Varying an antibody against a bacterial DUF433 protein

An arginine on a loop of this bacterial DUF433 domain-containing protein offered a binder two handles: a positively charged side chain and a backbone open to hydrogen bonding. Nearby lay more arginines, a proline between two tyrosines, and an acidic helix. Every structure and outcome here was computed, so each comparison is a prediction of binding rather than a measurement.

The target sequence: MPRYAVAVSRITFDPNQLGGRPCIRGMRIRVKDVLELLAAGESEDSILEDYPYLEREDIRACLAFAAAESDHPILRTAS

The starting antibody Fv: VH: QVQLVQSGAEVKKPGSSVKVSCKASGGSFSSSYYHWVRQAPGQGLEWMGGIVPYTGKTDYNQRFKGRVTITADESTSTAYMELSSLRSEDTAVYYCARQDYDGYSGELNIYWGQGTLVTVSS VL: DIVMTQTPLSLSVTPGQPASISCRSSQSLVRSRGRQNLHWYLQKPGQSPQLLIYFGSNRASGVPDRFSGSGSGTDFTLKISRVEAEDVGVYYCMQSRNRLHTFGQGTKLEIK

This is the structural model for those sequences.
Amino acid sequence: MPRYAVAVSRITFDPNQLGGRPCIRGMRIRVKDVLELLAAGESEDSILEDYPYLEREDIRACLAFAAAESDHPILRTAS
Amino acid sequence: QVQLVQSGAEVKKPGSSVKVSCKASGGSFSSSYYHWVRQAPGQGLEWMGGIVPYTGKTDYNQRFKGRVTITADESTSTAYMELSSLRSEDTAVYYCARQDYDGYSGELNIYWGQGTLVTVSS
Amino acid sequence: DIVMTQTPLSLSVTPGQPASISCRSSQSLVRSRGRQNLHWYLQKPGQSPQLLIYFGSNRASGVPDRFSGSGSGTDFTLKISRVEAEDVGVYYCMQSRNRLHTFGQGTKLEIK
């Protein structure tokens, strides 16, 4: 199995939790929340210090999820 | 609703060990962070360490120099704290606390057990 | 270790009057995005601690609005606008800036 496939198993989707938005291991922590910290320049170590219930594999799962989702065509309609 | 029920009071001799249990009900046991905090008679609160049950990852206060072992059993939804090489100054009430953090709203919730008195005397 | 120092250690207040408790840390408790990693707990007589304020200024669920937290960096304050009999107990600040968490010494609040 590819590494990102295993990491993605940590991402959960529950229609009764945040409208089915991708979350981490059933917690009310979105993939988006972690990705925004990374985009703001936070290191993995700094994130893990602030959120002790996360582990490095959770952060990697968020990145793997985003990588998979970004690999689809973007179509624009013309008027 | 989240509830934490701890094991009963214990009387121990110096040099022995004690293992306190903290049984959780309500919510998801595995995805939360469980703290252990103690309070000696007439004294303040002292953080001992914590665990994420899902991964088994632990954090420890180095003041205890490896005398503390924190574990969790997902099948029984129970966290444990074991303190070894007991001394009289380890006489305290030992609390477990569950931390739930809502990363979307930013809300933090902390749920506390009732405390377990451990008395160390010769 | 980050040392947390509370003042005063004891406070006696007439019901209906304000109260203020100070907490100073040996290092800044600010981390990424300006978050203040400082929390306040109340331990009422004979009870387990309960969270009052988290991340400097946020009231925990069910906490009355007469409790407020303020401050930043190394200096933090818990205020009670009008003290009530149910507010008696010991107040603790606690830092979560890093994996090693530490509590202040506690401030005992009594009604006079």
């Amino acid at each position: 199995m590819p590494r990102y496939a295993v990491a993605v198993s940590r991402i959960t989707f529950d229609p009764n939790q945040l409208g089915g938005r991708p979350c981490i291991r059933g917690m009310r922590i979105r993939v988006k929340d972690v990705l925004e910290l990374l985009a703001a320049g936070e290191s993995e170590d700094s994130i893990l210090e602030d959120y002790p219930y996360l582990e490095r594999e959770d952060i990697r799962a968020c990145l793997a999820f985003a990588a998979a989702e970004s690999d689809h065509p973007i179509l624009r309609t013309a008027s | 609703q989240v509830q934490l029920v701890q094991s009963g009071a214990e009387v121990k001799k110096p040099g022995s060990s004690v293992k306190v249990s903290c049984k959780a009900s309500g919510g998801s046991f595995s995805s939360s962070y469980y703290h252990w905090v103690r309070q000696a008679p007439g004294q303040g609160l002292e953080w001992m360490g914590g665990i994420v049950p899902y991964t088994g990852k632990t954090d420890y206060n180095q003041r205890f120099k490896g005398r503390v072992t924190i574990t969790a059993d997902e099948s029984t939804s129970t966290a444990y704290m074991e303190l070894s090489s007991l001394r009289s100054e380890d006489t305290a009430v030992y609390y477990c606390a569950r931390q739930d953090y809502d990363g979307y709203s930013g809300e933090l919730n902390i749920y506390w057990g009732q405390g377990t008195l451990v008395t160390v005397s010769s | 270790d980050i040392v947390m120092t509370q003042t005063p250690l004891s406070l006696s207040v007439t019901p209906g009057q304000p109260a203020s408790i100070s907490c100073r840390s040996s290092q800044s408790l600010v981390r990424s995005r300006g978050r203040q990693n400082l929390h306040w707990y109340l331990q009422k007589p004979g009870q387990s601690p309960q969270l009052l304020i988290y991340f400097g200024s946020n009231r925990a669920s069910g906490v009355p609005d007469r409790f407020s937290g303020s401050g930043s960096g190394t200096d933090f304050t818990l205020k009670i606008s009008r003290v009530e009999a149910e507010d008696v107990g010991v107040y603790y600040c606690m830092q979560s800036r890093n994996r090693l968490h530490t509590f202040g010494q506690g401030t005992k609040l009594e009604i006079k």

Residues are numbered sequentially along each chain. At the start, heavy-chain D102 formed a salt bridge with that arginine, target R28, while heavy-chain G103 and Y104 bonded to it backbone to backbone. The light chain faced the acidic helix around target D50. Each round mutated the current lead, the best design up to that point.

Round 1 combined heavy-chain V52I and Y104F, and scored below the starting design. V52 had rested against target Y53, while Y104 had lain against target L18 and R30. The changes were small, one carbon added and one hydroxyl removed, but the variant could not be placed reliably on the target, so its contacts offered no explanation.

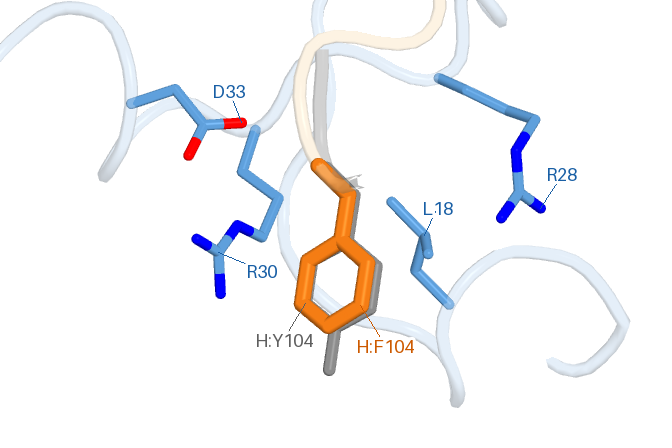
Heavy-chain Y104F near target L18, R28 and R30, with the old side chain in gray, the new one in orange and target residues in blue. Here and below, any dashes link polar atoms that lie close in one sampled model; the discussion ignores those that don't recur across predictions.

In round 2, heavy-chain Y33K and V52I were disfavored by the calculation. The Y33 ring had covered target P52 and Y53, a surface that a flexible, charged lysine would probably suit less well. No dependable arrangement emerged, however, and the isoleucine may also have contributed.

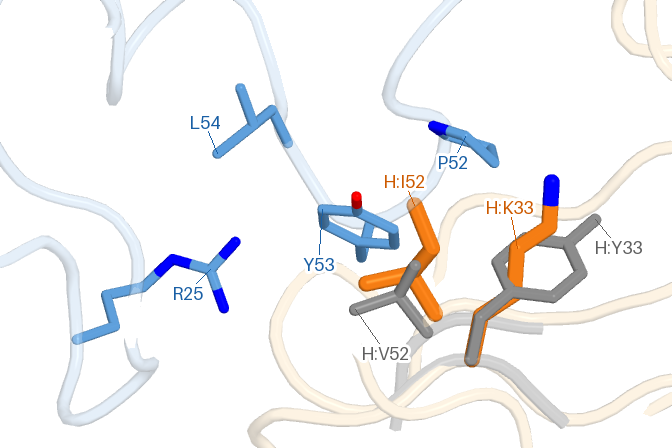
Heavy-chain Y33K and V52I, laid onto the earlier design's pose, near target P52 and Y53.

Round 3 paired heavy-chain T55S with light-chain S32L and scored above the starting design. The smaller heavy-chain serine only grazed target E55, which heavy-chain Y54 now contacted. The light-chain leucine traded a hydrogen bond to target E42 for packing against G41 and E42. Elsewhere, light-chain R35 moved a hydrogen bond from the backbone of target D50 to Y51, and heavy-chain S31 lost its bond to the backbone of target R25. Neither mutation could be credited alone, and both entered the current lead.

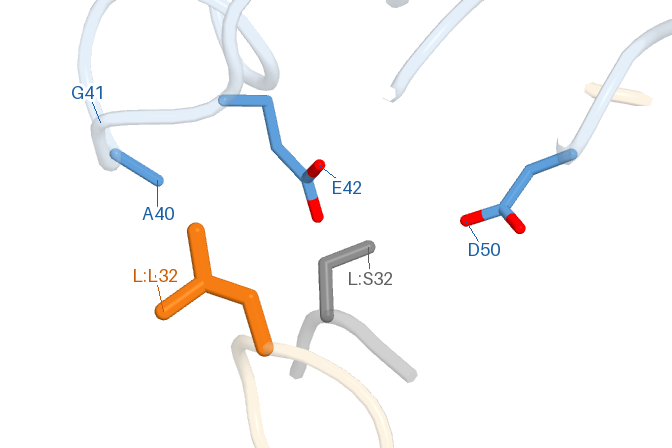
Light-chain S32L beside target G41 and E42.

Heavy-chain Y33R and light-chain R31Y, in round 4, were strongly disfavored. Y33 had packed against target P52, and R31 had made salt bridges with target E49 and D50 and a hydrogen bond to S46. The new contacts were too uncertain to read, but tyrosine cannot supply the positive charge that matched those acids.

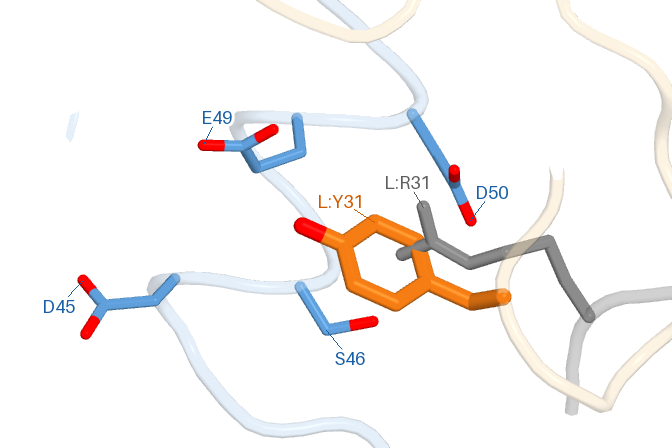
Light-chain R31Y near target S46, E49 and D50.

Round 5 introduced heavy-chain Y54R and S55Y, which scored far below the current lead. Y54 had lain against target R25 and E55, with S55 at the fringe of E55. An arginine might be repelled by target R25, and a tyrosine might crowd the serine's space, but without a trustworthy pose both ideas remained guesses.

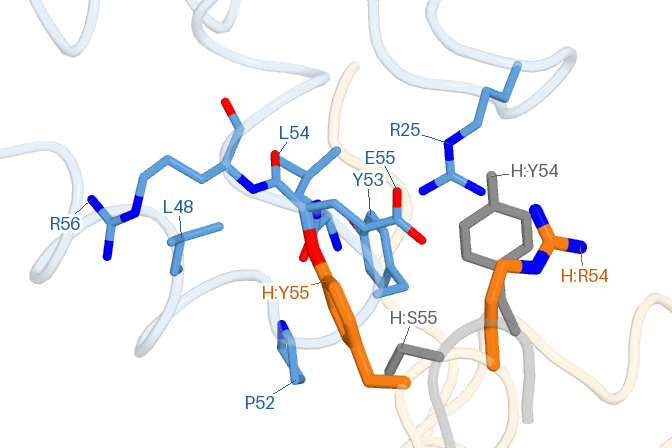
Heavy-chain Y54R and S55Y near target R25, Y53 and E55.

The calculation strongly disfavored round 6, heavy-chain V52Y with light-chain R33P.

Heavy-chain V52 had fitted against target P52 and Y53, and light-chain R33 against target L37 and A40. A large ring might not fit where valine did, and proline lacks arginine's reach, although the modelled complex was too uncertain to show either effect.

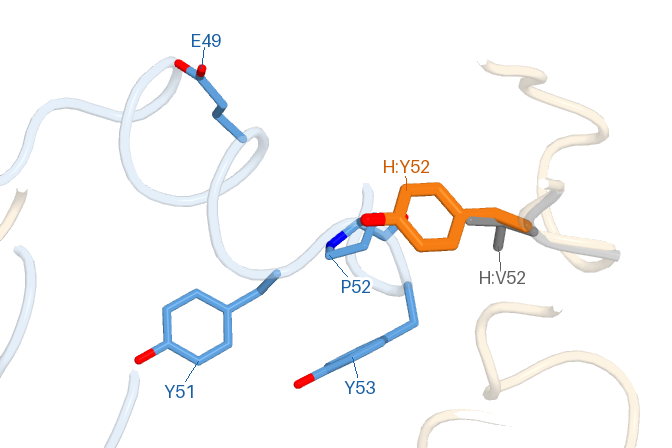
Heavy-chain V52Y, laid onto the earlier design's pose, near target P52 and Y53.

Round 7 made a single mutation, heavy-chain S31N, and was favored by the calculation. Serine had only touched target M27. Asparagine kept that contact and hydrogen-bonded to both the backbone and the side chain of target R25. Its longer amide can donate and accept hydrogen bonds, which probably explained the gain, though a few light-chain contacts also shifted. N31 joined the current lead.

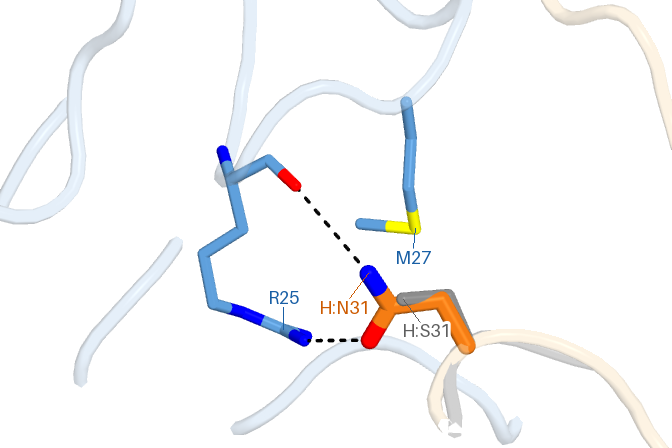
Heavy-chain S31N beside target R25 and M27.

In round 8, heavy-chain V52L and Y104D scored below the current lead. Leucine retained target Y53 but lost P52. Aspartate still touched target L18, but gave up the packing against R30 and the backbone bond to R28. New contacts elsewhere, including a hydrogen bond from heavy-chain S55 to target E55, apparently did not compensate.

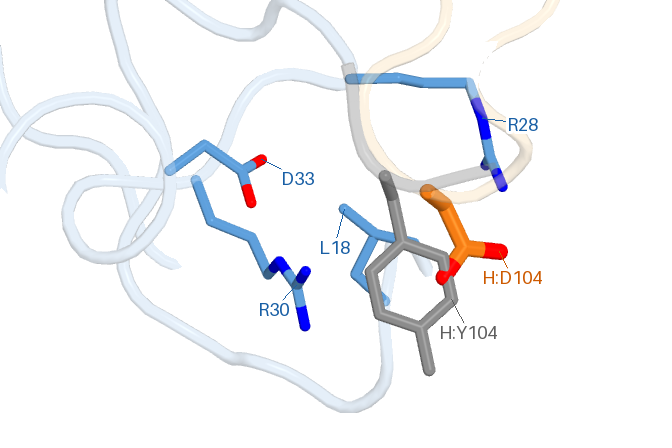
Heavy-chain Y104D near target L18, R28 and R30.

Light-chain L32S, in round 9, restored the original serine and scored about level with the current lead. Leucine had reached target L37, E42, D50 and Y51, whereas serine only brushed E42 and D50. The extra packing therefore seemed to add little, hinting that heavy-chain T55S had mattered more in round 3. The current lead kept its leucine.

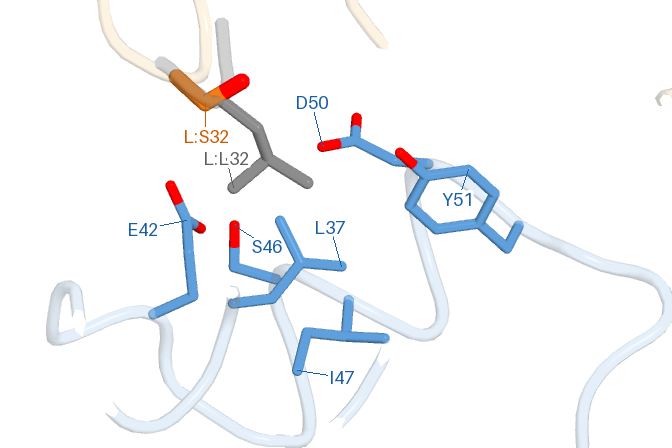
Light-chain L32S among target L37, E42, D50 and Y51.

Round 10 tried heavy-chain N31L, which the calculation disfavored. Leucine is close to asparagine in size and still met target M27, but its nonpolar side chain made neither hydrogen bond to R25. This suggested that asparagine's advantage lay in its polar group.

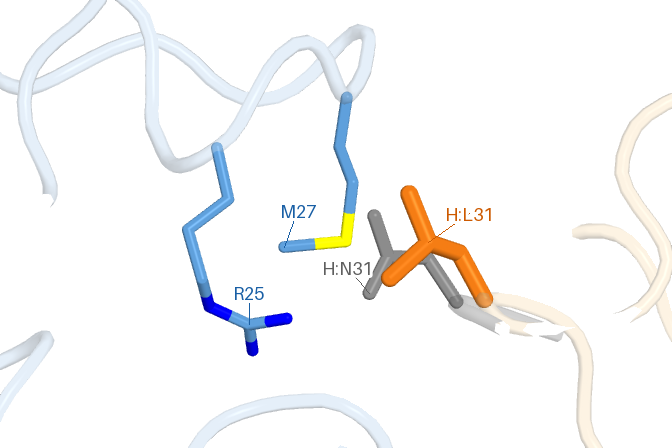
Heavy-chain N31L beside target R25 and M27.

Heavy-chain N31F followed in round 11 and also scored below the current lead. The ring lay against both target R25 and M27, yet the hydrogen bonds were again missing. A broader nonpolar surface appeared to be no substitute for them.

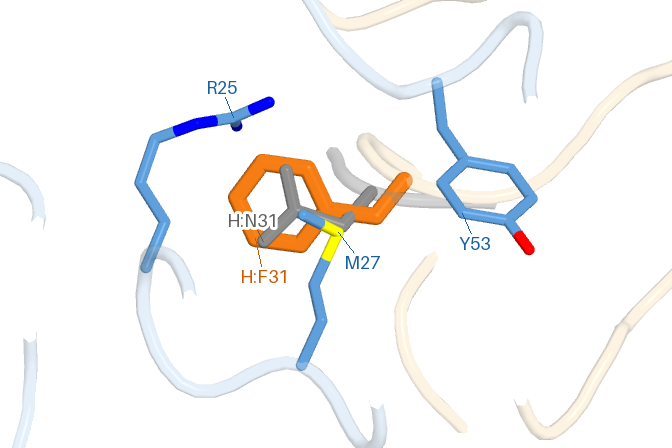
Heavy-chain N31F near target R25, M27 and Y53.

Round 12 joined heavy-chain G103W to light-chain N98K and was disfavored. Tryptophan kept the backbone bond to target R28 and added packing against I29, D33, L37 and Y51. The lysine, like the asparagine before it, hardly reached target E49. These contacts did not explain the drop, though glycine allows backbone shapes that are costly for larger residues.

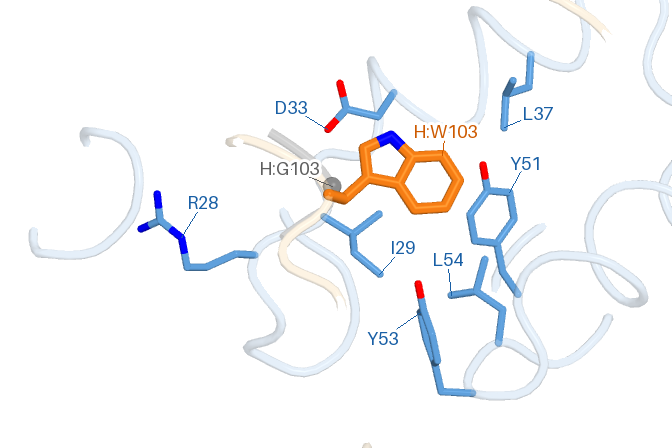
Heavy-chain G103W among target R28, I29, D33, L37 and Y51.

In round 13, heavy-chain Q99E and light-chain L32P scored above the current lead. The glutamine had made no steady contact, and the glutamate only skimmed target Y53. Proline kept just target E42 from leucine's wider footprint. The gains appeared at neighboring positions: light-chain R31 formed a salt bridge with target E42, light-chain R35 hydrogen-bonded to target Y51, and light-chain N37 to target D50. A rigid proline may have settled this loop against the acidic patch, but its effect could not be separated from the glutamate's. Both were carried forward.

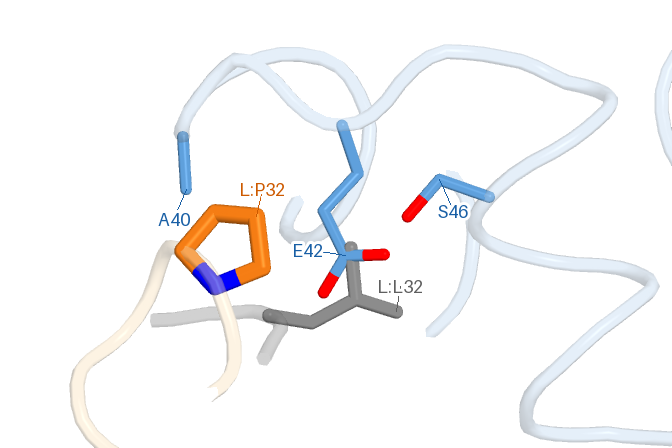
Light-chain L32P near target A40, E42 and S46, with the old binder laid onto the new pose.

Heavy-chain N31D and Y104E, in round 14, were disfavored by the calculation. Each formed a salt bridge, D31 with target R25 and E104 with target R21, and the packing partners were preserved. However, asparagine's hydrogen bonds to target R25 and tyrosine's backbone bond to target R28 disappeared. Pairing charges apparently did not repay those losses.

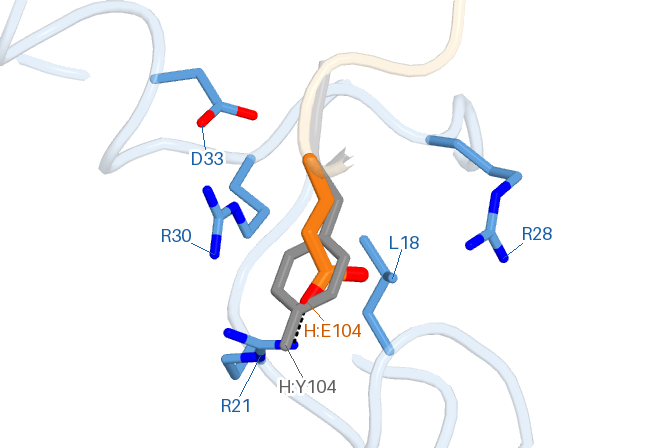
Heavy-chain Y104E near target L18, R21, R28 and R30.

Round 15 brought light-chain R33F and R35W, and scored far below the current lead. Phenylalanine kept target A40 and exchanged L37 for E42. Tryptophan lost the salt bridge to target D50 and the hydrogen bond to Y51, while light-chain R31 lost its bridge to target E42. Removing two positive charges opposite an acidic surface was a likely cause.

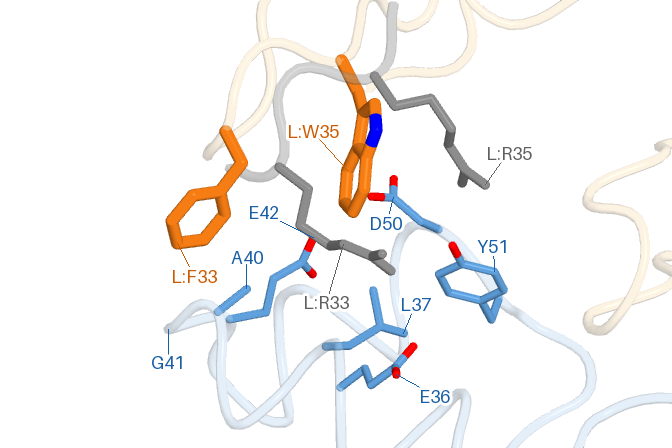
Light-chain R33F and R35W near target L37, A40, E42, D50 and Y51.

In round 16, heavy-chain Y104F with light-chain R99E was strongly disfavored. Phenylalanine preserved the tyrosine's contacts. R99 had hydrogen-bonded to the backbone of target L48 and lain against E49 and P52, whereas glutamate put a negative charge beside E49. Light-chain contacts with target E42 and D50 also fell away. Repulsion looked the likelier explanation, although neither mutation was tested alone.

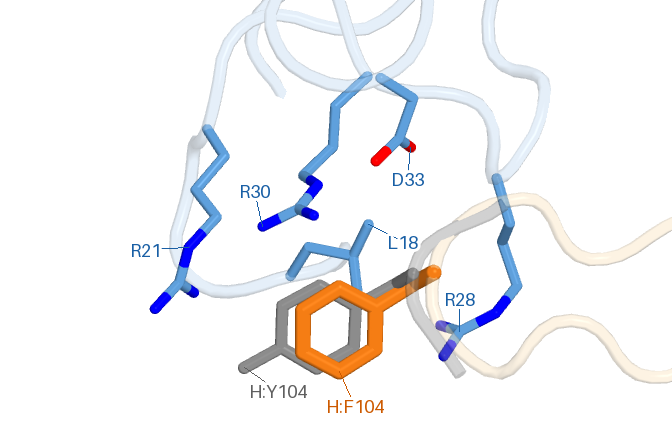
Heavy-chain Y104F beside target L18, R28 and R30.

Round 17 combined heavy-chain G103W and light-chain R35W, scoring far below the current lead. W103 held the backbone bond to target R28 and spread across I29, D33, L37, Y51 and L54. W35 leaned on target Y51 but made neither of the arginine's polar contacts, and light-chain N37 lost its bond to target D50. The added packing seemed a poor exchange for those interactions.

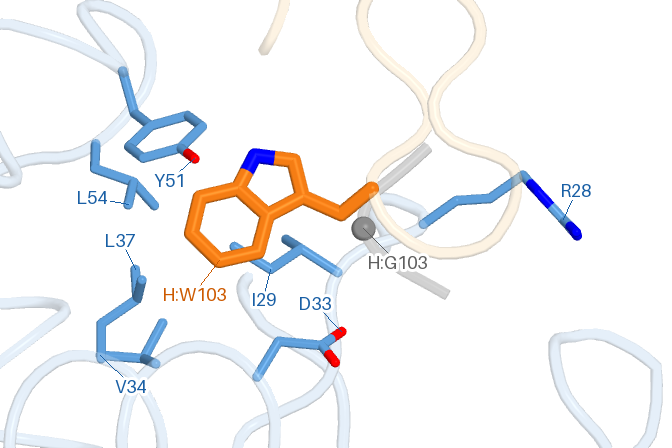
Heavy-chain G103W among target I29, D33, L37, Y51 and L54.

Heavy-chain Y104N and light-chain R33Y, in round 18, were disfavored. Asparagine still touched target L18 and R30 and hydrogen-bonded to R30, but lost the backbone bond to R28. The light-chain tyrosine kept target L37 and swapped A40 for E42, while light-chain R31 lost its salt bridge to that glutamate. Either loss could have mattered.

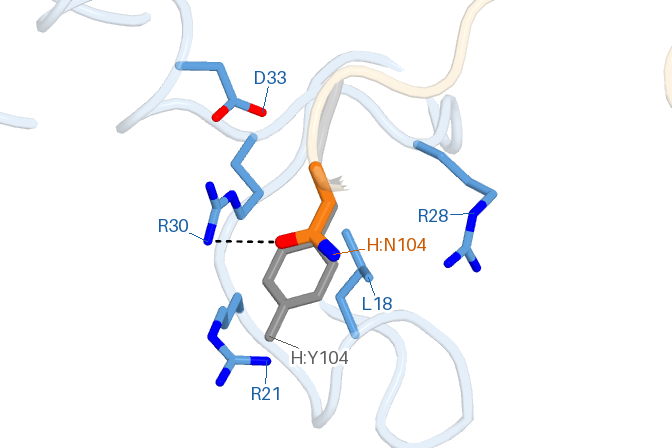
Heavy-chain Y104N near target L18, R28 and R30.

The best design overall came from round 13. It differed from the start by heavy-chain S31N, T55S and Q99E and light-chain S32P. It scored far above the starting design, and its interface was predicted with moderate confidence.

Its sequence: VH: QVQLVQSGAEVKKPGSSVKVSCKASGGSFSNSYYHWVRQAPGQGLEWMGGIVPYSGKTDYNQRFKGRVTITADESTSTAYMELSSLRSEDTAVYYCAREDYDGYSGELNIYWGQGTLVTVSS VL: DIVMTQTPLSLSVTPGQPASISCRSSQSLVRPRGRQNLHWYLQKPGQSPQLLIYFGSNRASGVPDRFSGSGSGTDFTLKISRVEAEDVGVYYCMQSRNRLHTFGQGTKLEIK

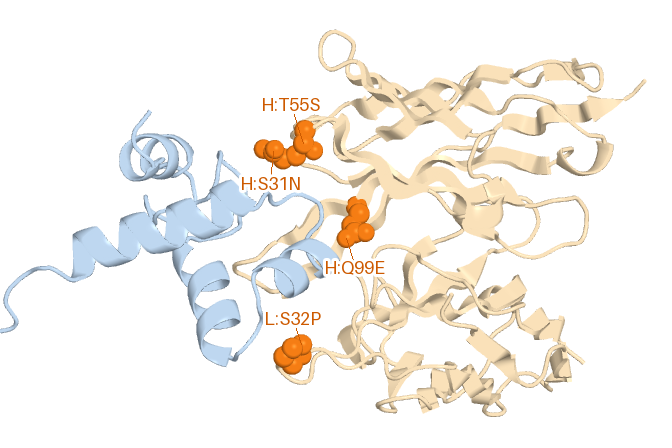
The whole final complex, with the target in pale blue, the binder in pale orange and the side chains that differ from the start as orange spheres.

Taken together, the predictions favored a positively charged light chain opposite target E42, E49 and D50. Light-chain R31, R35 and R97 supplied salt bridges, light-chain N37 and R99 added hydrogen bonds, and light-chain R33 covered target L37 and A40. Every variant that replaced one of these arginines scored lower, though always with a second mutation present. Light-chain position 32 was more tolerant, with serine and leucine about equal and proline in the best design.

On the heavy chain, the clearest preference was for asparagine at position 31, hydrogen-bonding to target R25, over serine, leucine or phenylalanine. Evidence from paired mutations supported keeping heavy-chain Y33 and V52 over target P52 and Y53, and a small serine next to heavy-chain Y54. Heavy-chain Y101 and D102, never varied, supplied aromatic packing and the salt bridge to target R28, while heavy-chain G103 and Y104 held that arginine's backbone. The calculation disfavored designs that put bulk at heavy-chain 52 or 103, placed an acid beside target E49, or traded hydrogen bonds to the target's backbone for extra packing or new charge pairs.